Q: The target is YkgJ family cysteine cluster protein, from Archaea.
Target sequence: MDEDLCQTLSRACDDCHLAGGCCFEARPPLSQKRIDILMENGVSADAIEFVGYKRLRLRQDGFCVLFRDGKCSIHDIKPETCVAGPFTFDIEDDMLQIFLKRESICPMVRFLRANRKAYDALFETSVEKIMDLIRSVPEEEMAQILQIDEPQTDLVAEIRLED
Starting binder, a 63-residue minibinder: QDLPRFAAGSNARVRIFDLDSGRSYSFDARANLLNADGMDERAYDRLVRLARKTLAFYRARRQ

Modelled complex:
């Protein structure tokens, strides 16, 4: 079952009609900790840009600069928002809000809605990674990240961040 | 005193939406369910597990 679940999630991403759609226009924000990990694993500093916060660059064709040969070249060390997949977040007044993309823009969501175990597993991982990012990115950079409009999403959780 | 998404004076810490019903369920810092309106017992076990994990991640990273 756990192996079948992992295989099914991988297949949903592989069968995306946008040919690696999660890497199209994906400009994942990067903490310095994530940058250090990427560079220790051979990623060039040229892959990273600063636009008020640190992020991966895009190629001219709109895919992430690290998308190569039809797949992510850093799959095992992906940035936190790439691991979270269709889950996105916002922070408003010390409330962390977790959203899920609609299946019209992320086909994996159809599978997640039909498979509760897969949904729960990815939700747990996504919340963990989102919290890791929030703690690792300077406040002023996070403020810029939070200005990014998200596409059609549905609220799925809220977490109060302070005591 | 207006007011985070949670009601003023609430001890709610986490709110999780059930995708099937569209209802939300709020949990305190110990993952006790605060509003059980219409919840299926099988959904309860799953949702309390999600709340516990969320709270554990948050606690571990508070400092």
């Amino acid at each position: 079952m756990d192996e079948d679940l992992c295989q099914t999630l991988s297949r949903a991403c592989d069968d995306c009609h946008l040919a690696g759609g999660c890497c199209f226009e994906a400009r994942p924000p990067l903490s310095q900790k994530r940058i250090d990990i990427l560079m220790e694993n051979g990623v060039s500093a040229d892959a990273i840009e600063f636009v008020g916060y640190k992020r991966l660059r895009l190629r001219q064709d709109g895919f992430c600069v690290l998308f190569r040969d039809g797949k992510c070249s850093i799959h095992d060390i992906k940035p936190e928002t790439c691991v979270a997949g269709p889950f996105t977040f916002d922070i408003e007044d010390d409330m962390l809000q977790i959203f899920l993309k609609r299946e019209s823009i992320c086909p994996m969501v159809r599978f997640l809605r039909a498979n509760r175990k897969a949904y729960d597993a990815l939700f747990e991982t996504s919340v963990e990674k989102i919290m890791d990012l929030i703690r690792s990115v300077p406040e002023e950079e996070m403020a810029q990240i939070l200005q990014i409009d998200e596409p059609q999403t549905d609220l799925v959780a809220e977490i109060r961040l302070e005591d | 005193q207006d007011l985070p998404r949670f009601a003023a004076g609430s001890n709610a810490r986490v709110r999780i939406f059930d995708l099937d019903s569209g209802r939300s369920y709020s949990f305190d810092a110990r993952a006790n369910l605060l509003n059980a309106d219409g919840m299926d017992e099988r959904a309860y076990d799953r949702l309390v597990r999600l709340a516990r994990k969320t709270l554990a991640f948050y606690r571990a990273r508070r400092q």
Structures and outcomes here are all computed predictions; no assay stands behind any of them. The first design carries R13L/T54V/F57A. In the baseline, the binder's R13, on its first strand, pairs backbone to backbone with the target's R160, lies along that like-charged residue, and hydrogen-bonds through its side chain to the backbone of the target's E162. On the binder's second helix, T54 packs against the target's I159, and F57 against E124, V127 and E128. Are these mutations predicted to improve, impair or maintain binding?

A: They likely maintain it; the design is predicted to be about level with the baseline, which stays as it was. L13 keeps the backbone pairing and the packing on R160 but loses the bond to E162. V54 now reaches the target's F123 and V127 as well as I159, while A57 keeps only E128. Perhaps the extra greasy contact at 54 offsets what the smaller A57 gives up.

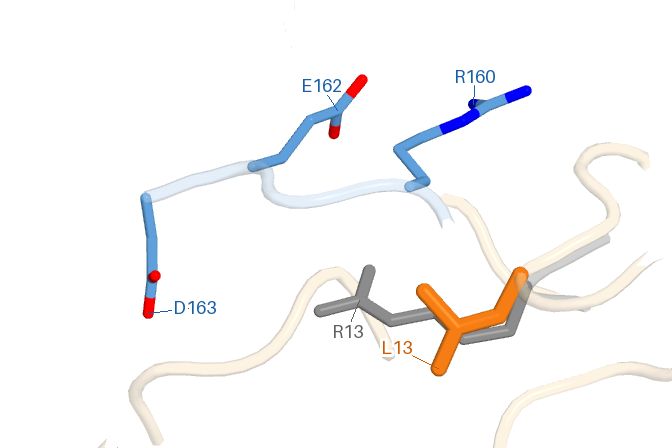
Close-up of R13L, with the old side chain in gray, the new one in orange and the target's R160, E162 and D163 in blue. In every panel, a dashed line is a polar contact in that particular model; the discussion ignores those that don't recur across predictions.

Q: Next is F17H alone. The binder's F17, on the same strand, packs on the target's L155 and V156 and pairs with V156 through its backbone. Is this variant a poorer predicted binder than the baseline?

A: No, it is predicted to be an equivalent one, and the baseline is unchanged. H17 keeps those contacts, adds packing on the target's A157 and hydrogen-bonds to E158. Elsewhere, the binder's L19 drops the target's Y119 for V156, and L50 lets go of F123. Histidine is both aromatic and polar, which may be why it can replace phenylalanine here at no predicted cost.

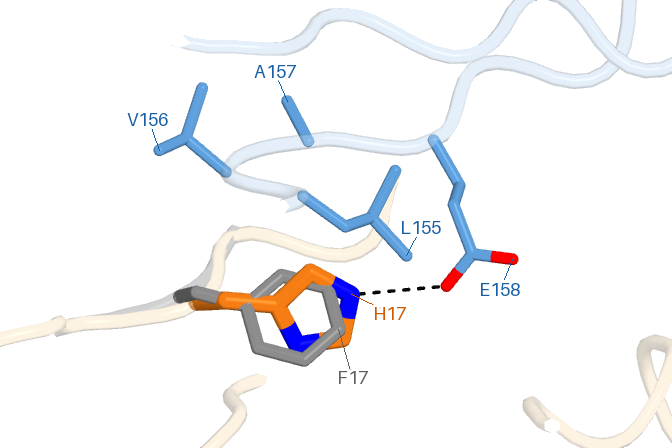
Close-up of F17H beside the target's L155, V156, A157 and E158.

Q: Now R15K/I16P/K53S. The binder's R15 pairs with the target's E158 twice over, by backbone hydrogen bonds and by a salt bridge. Its neighbor I16 only grazes V156 and A157, and K53, on the second helix, packs on E124. Which way does predicted affinity shift?

A: Downward, and by a large margin. The baseline stands. The model finds no bound arrangement it can trust, so there are no new contacts to read. Proline has no backbone NH to offer, so I16P may disturb a strand that relies on backbone pairing, but the three mutations can't be separated.

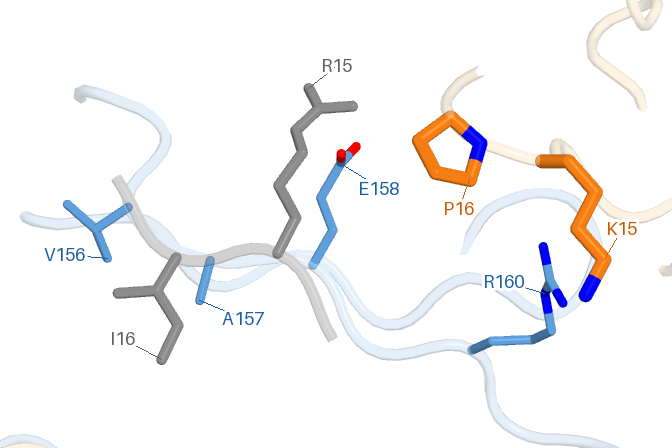
Close-up of R15K and I16P, laid onto the earlier design's pose, near the target's V156, A157, E158 and R160.

Q: The following design has D18L/L19E/R46N. The binder's D18 sits at the edge of the target's R116, making little contact. L19, in the loop after the strand, packs on R113 and Y119. R46, on the second helix, lies close to the like-charged R116 but forms a salt bridge with D120. What is the predicted impact on the bound state?

A: It is predicted to be strongly destabilized, and the baseline holds. Again no dependable pose emerges. N46 is neutral and can't form a salt bridge with the target's D120, which may contribute, though the design doesn't isolate it.

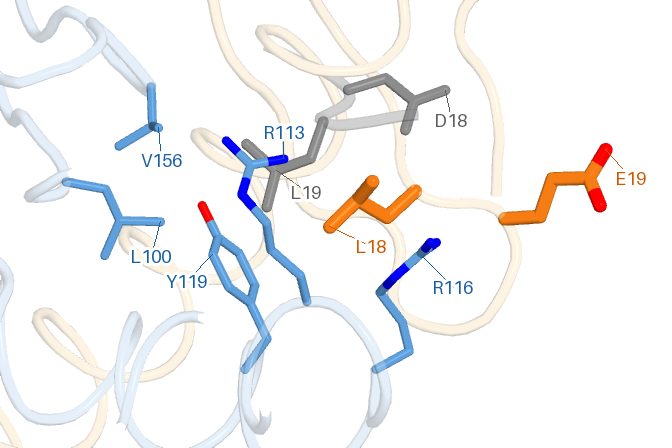
Close-up of D18L and L19E, laid onto the earlier design's pose, near the target's L100, R113, R116, Y119 and V156.

Q: R13L comes back, this time by itself. As before, the binder's R13 pairs with the backbone of R160, packs on that residue and bonds to the backbone of E162. What is predicted to happen to binding?

A: It likely goes down, so R13 stays in the baseline. L13 retains the backbone pairing and the packing on R160, but its hydrocarbon side chain can't hydrogen-bond to E162. That loss is a plausible reason. In the first design the same mutation came out level, so T54V, F57A or both may have compensated.

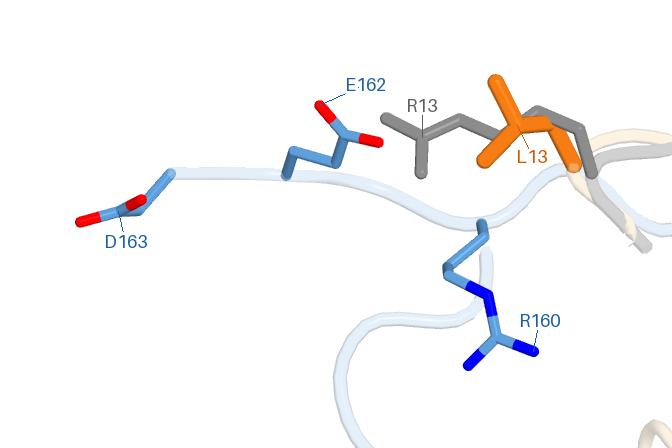
Close-up of R13L beside the target's R160, E162 and D163.

Q: Then R61F alone, near the end of the binder's second helix. R61 packs on the target's M131 and R135. Is phenylalanine predicted to improve, impair or maintain binding?

A: It is predicted to improve binding, and R61F is carried into the new baseline. F61 still packs on M131 and R135 and now also touches I134 and L161. The binder's L50 loses F123 and Y58 loses M131, yet the prediction still favors the change. An aromatic ring probably suits this largely hydrophobic patch better than a charged side chain does.

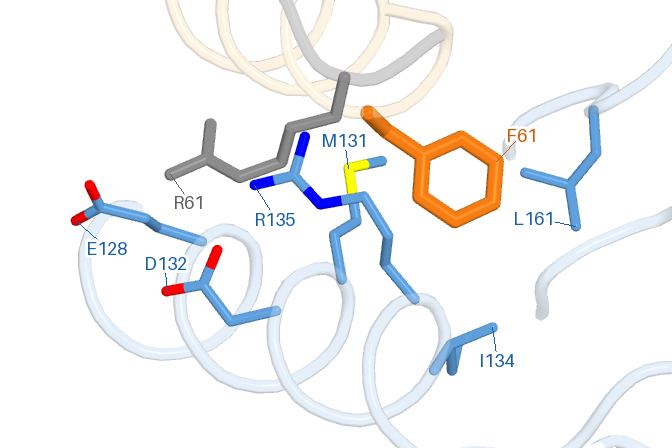
Close-up of R61F among the target's E128, M131, D132, I134, R135 and L161.

Q: On that baseline, take L50M/T54P/Y58V, all on the binder's second helix. L50 packs on the target's D120 and E124, and T54 on I159. Y58 packs on I159 and L161, and its side chain bonds to the backbone of L161. Is this a poorer predicted binder?

A: Yes, it is predicted to be poorer, and the baseline is kept. M50 trades E124 for Y119 and F123, P54 adds V127, and V58 keeps only I159. The binder's D20 also loses its salt bridge with the target's R116. Valine can't replace the hydrogen bond that Y58 made, which may be part of the cost, but the blame is shared among three mutations.

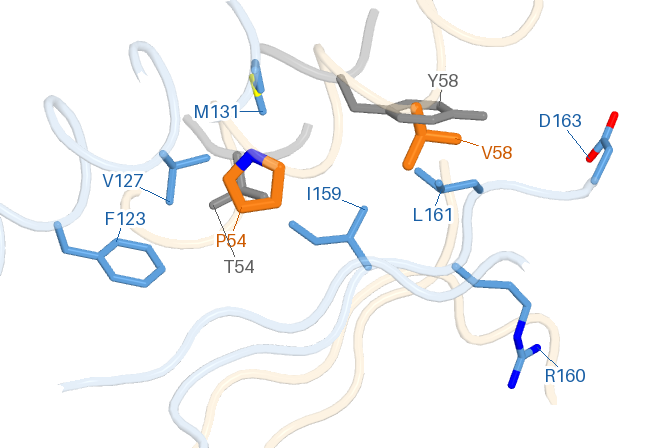
Close-up of T54P and Y58V near the target's F123, V127, M131, I159, R160, L161 and D163.

Q: Next, R13P/R15S/Q63R. In the present baseline the binder's R13 also forms a salt bridge with the target's D163, and its side chain bonds to the backbone of R160 and E162. R15 still holds E158, and Q63, at the chain's end, only skims R135. In which direction does predicted affinity move?

A: Downward, by prediction, and none of the three is adopted. P13 and S15 keep their strand's backbone pairing, but both salt bridges are gone, and R63 makes no more of R135 than Q63 did. The binder's F6 picks up L155, V156 and A157. Losing two positive charges beside the target's acidic E158 and D163 is a likely reason.

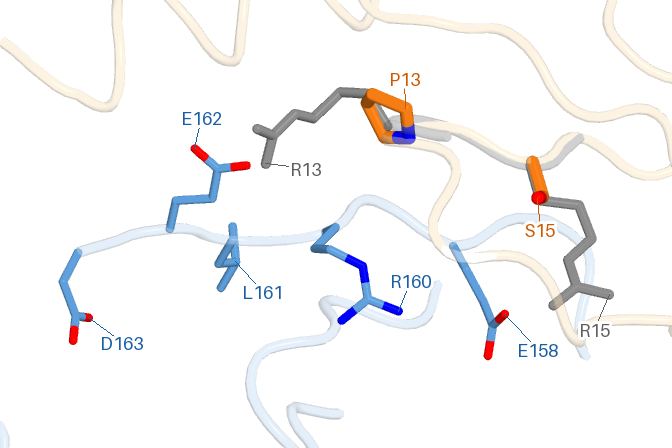
Close-up of R13P and R15S near the target's E158, R160, L161, E162 and D163.

Q: Another design combines F6L/K53E/F61R, the last restoring the starting residue. The binder's F6, on its short first helix, packs on the target's M95 and R160. K53 packs on E124, and F61 covers M131, I134, R135 and L161. How is the modelled bound state affected?

A: It is predicted to be heavily destabilized, so the baseline remains. The binder is modelled in a different place, where L6 and E53 hold nothing steadily and R61 merely brushes P138 and E139. E53 would put a negative charge near the target's E124 in the original pose, which may help explain the shift, but no single mutation can be blamed.

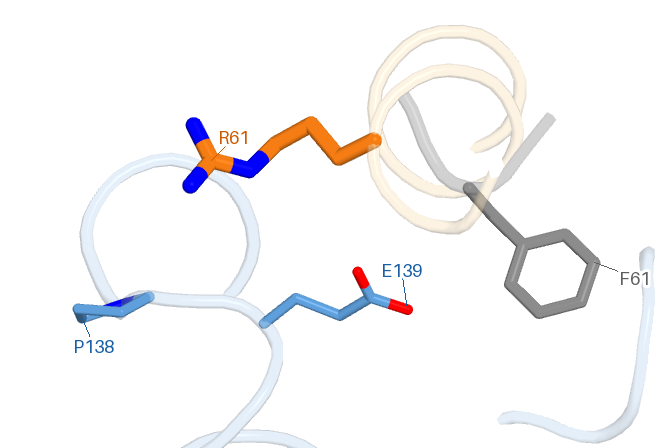
Close-up of F61R with the old binder laid onto the new pose, near the target's P138 and E139.

Q: What about F17T/L50N/R62E? The binder's F17 packs on L155 and V156, L50 packs on D120 and E124, and the side chain of R62, late in the second helix, bonds to the backbone of L161. What is predicted to happen to binding?

A: It likely goes down sharply, and the baseline doesn't change. The model offers no reliable pose to compare. Two hydrophobic side chains become smaller and polar, and a positive charge near the target's E162 and D163 turns negative. Any of these could hurt, and the design doesn't say which does.

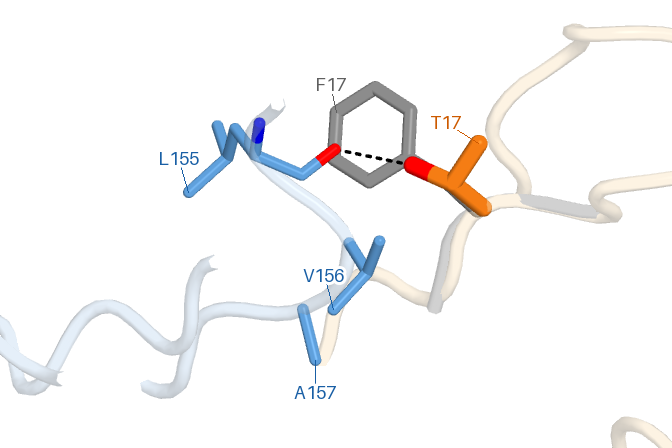
Close-up of F17T near the target's L155, V156 and A157.

Q: Now F6I/F17I/R46L. F6 touches the target's M95 and R160, F17 touches L155 and V156, and R46 packs on R116 and D120 while holding its salt bridge with D120. Is binding predicted to be improved, impaired or maintained?

A: Likely impaired, and badly, so the baseline carries on. I17 keeps every contact F17 had, I6 exchanges R160 for E158, and L46 keeps only R116. The binder's L50 even gains F123. The lost charge pairing with D120 is one candidate, but the contacts don't fully account for so large a drop.

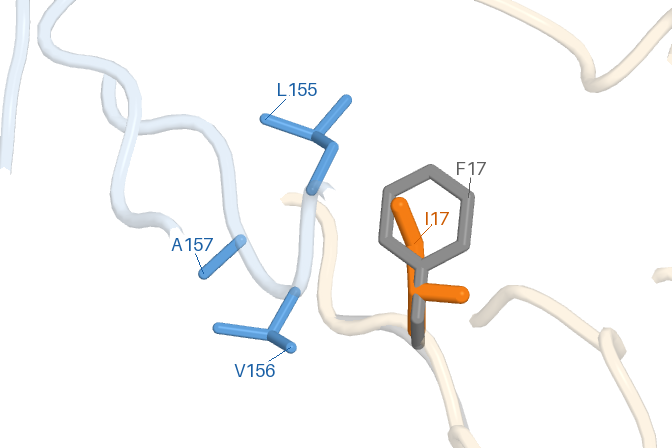
Close-up of F17I near the target's L155, V156 and A157.

Q: The next design is F6W/R13A/R46Q. The old residues are those already described: F6 on M95 and R160, R13 reaching R160, E162 and D163, and R46 bridging to D120. Is it predicted to bind more poorly than the baseline?

A: Yes, far more poorly by prediction, and the baseline is retained. W6 adds E158 to its contacts, and Q46 still hydrogen-bonds to D120, but without a charge. A13 keeps only its backbone pairing with R160. The binder's D20 also loses its salt bridge with R116. Giving up positive charge near the target's D120 and D163 is a reasonable suspect, with the shares unknown.

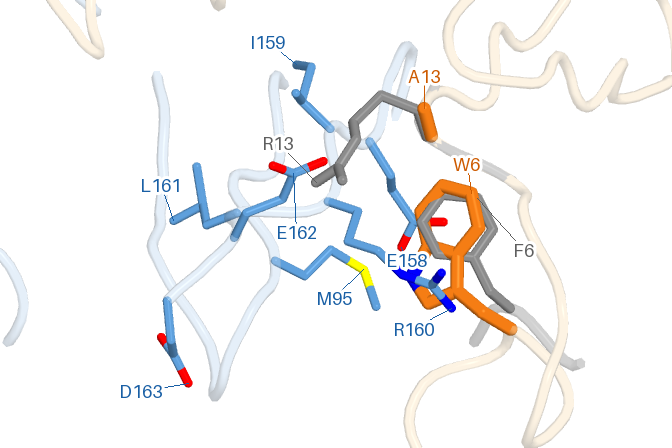
Close-up of F6W and R13A near the target's M95, E158, I159, R160, L161, E162 and D163.

Q: Consider L3A/L19D/L50M. The binder's L3, near the start of the chain, has no steady contact with the target. L19 packs on R113 and Y119, and L50 on D120 and E124. Which way does predicted affinity go?

A: Strongly downward, according to the prediction, and the baseline is untouched. D19 gains a salt bridge with the target's R113 but no longer packs on Y119. M50 swaps E124 for F123, and A3 touches nothing, as before. The new salt bridge evidently doesn't rescue the design, and the contacts leave the size of the loss unexplained.

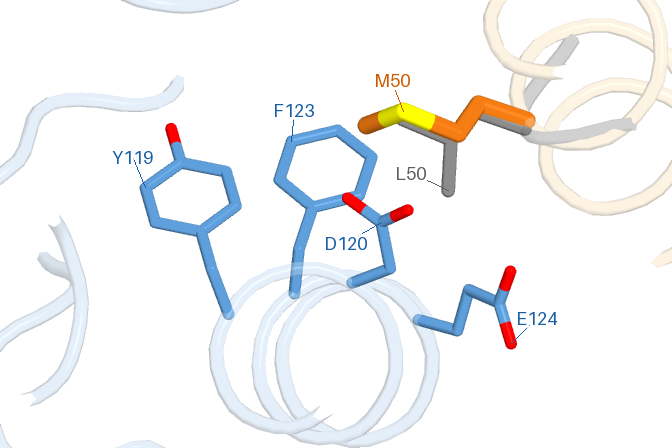
Close-up of L50M near the target's Y119, D120, F123 and E124.

Q: L50Y comes alone, so position 50 can be judged directly. L50 packs on the target's D120 and E124. What is tyrosine predicted to do to the bound state?

A: It is predicted to destabilize it severely, and L50 stays in the baseline. On paper Y50 gains, packing on Y119, D120 and F123 and hydrogen-bonding to D120. But the binder's R46 loses its salt bridge with D120, and L19 loses R113. The larger side chain may be displacing neighbors that matter more than its own new contacts.

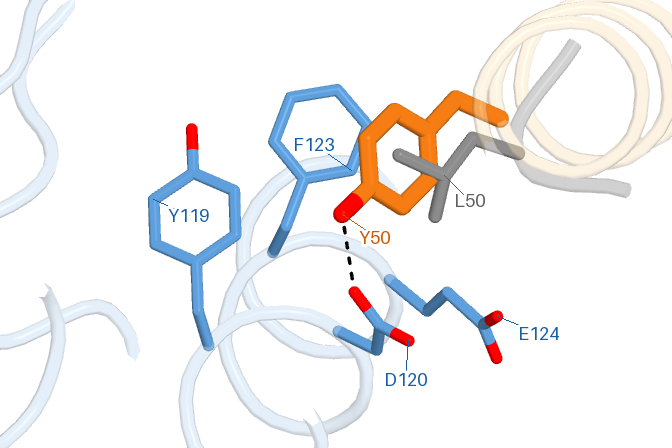
Close-up of L50Y near the target's Y119, D120, F123 and E124.

Q: Then L19P/A60R/F61R. L19 packs on R113 and Y119, the backbone of the binder's A60 bonds to the target's R135, and F61 covers M131, I134, R135 and L161. What is predicted to happen to binding?

A: It likely falls a long way, leaving the baseline in place. P19 keeps only Y119 and R61 only R135, while R60 forms a salt bridge with the target's E128. Losing the aromatic cover over M131, I134 and L161 fits the predicted gain seen when F61 first arrived, though L19P and A60R may also weigh in.

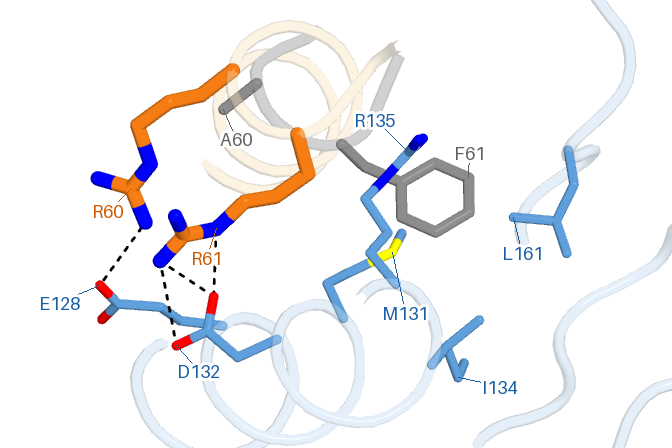
Close-up of A60R and F61R among the target's E128, M131, D132, I134, R135 and L161.

Q: Next comes F6K/R13L/Y58R. F6 packs on M95 and R160. R13 bonds to the backbone of R160 and E162 and pairs with D163. Y58 packs on I159 and L161 and bonds to the backbone of L161. Are these mutations predicted to improve, impair or maintain binding?

A: They are predicted to improve it, and all three join the baseline. K6 makes no steady contact, and L13 keeps its backbone pairing and its packing on R160. R58 stays on I159, bonds to the backbone of R160 and forms a salt bridge with D163, while the binder's R62 gains one with E162. R58 may take over the charge pairing that R13 gave up, which would explain why R13L is tolerated here but not alone.

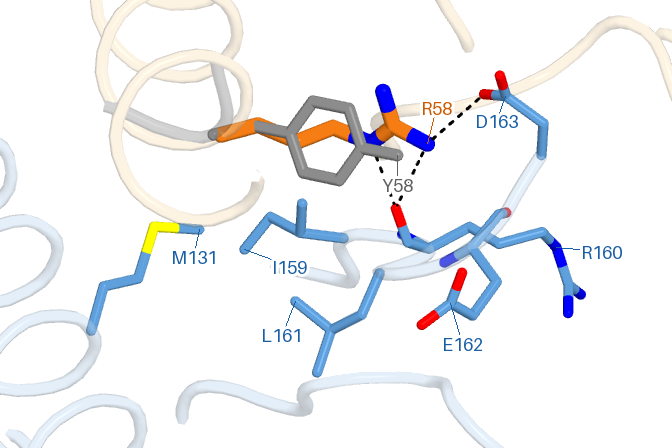
Close-up of Y58R near the target's M131, I159, R160, L161, E162 and D163.

Q: On the updated baseline, try F17V/L19H/F57I. F17 packs on L155 and V156, L19 on R113 and Y119, and F57 on E124, V127 and E128. Is this a poorer predicted binder?

A: No, it is predicted to be equivalent, and the baseline is not replaced. V17 loses L155 but keeps its backbone pairing, H19 touches the same two residues as L19, and I57 gives up only E124. The replacements preserve most of the contact, which may be why little changes.

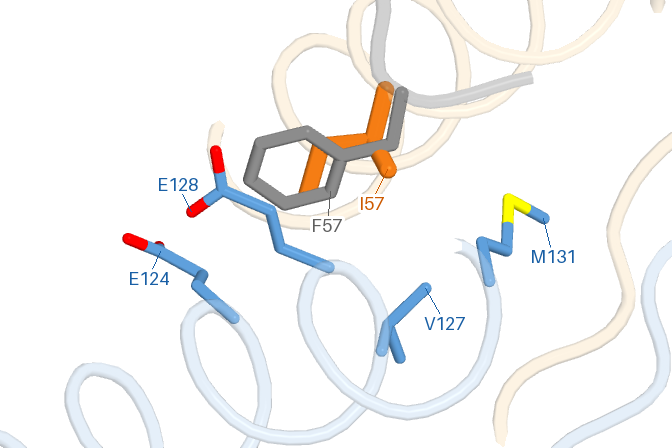
Close-up of F57I near the target's E124, V127, E128 and M131.

Q: Now F17H/G38D/T54I. F17 has its usual hold on L155 and V156, G38 sits in a loop away from the target, and T54 packs on I159. In which direction does predicted affinity shift?

A: Upward, by prediction, and all three mutations enter the baseline. H17 adds A157 and a hydrogen bond to E158, I54 adds F123, and D38 still touches nothing. The binder's V14 loses I159, and L19 trades Y119 for D154. The larger hydrophobic side chain at 54 may help, but credit can't be assigned; F17H alone came out level on the starting design.

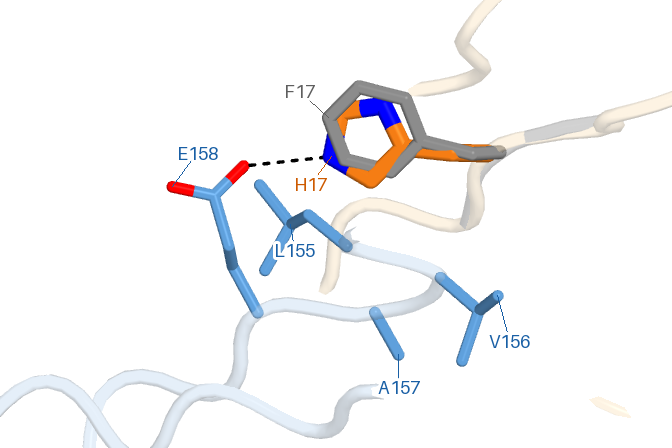
Close-up of F17H beside the target's L155, V156, A157 and E158.

Q: Which design is predicted to be best overall, and how does it differ from the start?

A: This latest one, which is predicted to be far better than the starting design. It carries F6K, R13L, F17H, G38D, T54I, Y58R and R61F.
Best design: QDLPRKAAGSNALVRIHDLDSGRSYSFDARANLLNADDMDERAYDRLVRLARKILAFRRAFRQ

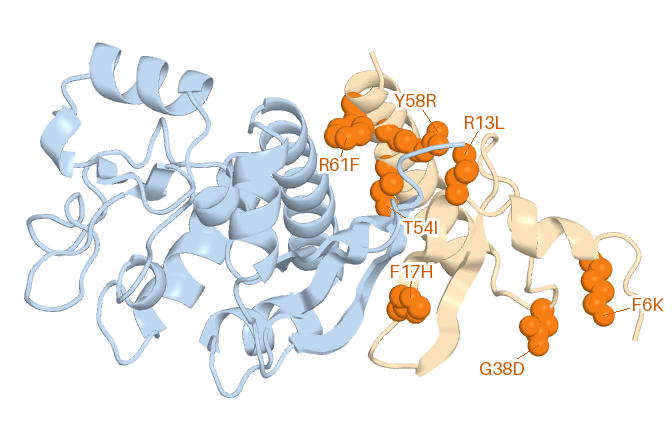
The whole final complex, with the target in pale blue, the binder in pale orange and the side chains that differ from the start as orange spheres.

Q: So what does this target want from a binder?

A: The predictions favor a strand that pairs by backbone with the target's strand from V156 to R160, backed by a helix that puts greasy side chains on the target's hydrophobic patches and positive ones where it is acidic.

On the strand, R15 suits E158, and both designs that replaced it were predicted to be worse, though always alongside other mutations. Position 17 accepts histidine or valine in some settings; threonine and isoleucine appeared only in designs that fell sharply, for reasons not isolated. R13 should not become leucine alone, but that change is tolerated when R58 is there to meet D163.

On the helix, the clearest predicted gain from a single mutation is an aromatic residue at 61, over M131, I134 and L161. Position 50 favors leucine: tyrosine alone is costly, and methionine and asparagine did poorly in combinations. Position 54 seems to suit a branched hydrophobic residue such as valine or isoleucine. Position 57 allows some trimming. Arginine at 46 looks worth keeping for D120, since every design that replaced it dropped sharply, again with other mutations present.

What the predictions advise against is losing positive charge near D120, E158 and D163, and probably adding negative charge near E124 or E162, which was tried only in combinations. Nor should new contacts be counted as proof of a gain: L50Y made several and was still predicted to be far worse.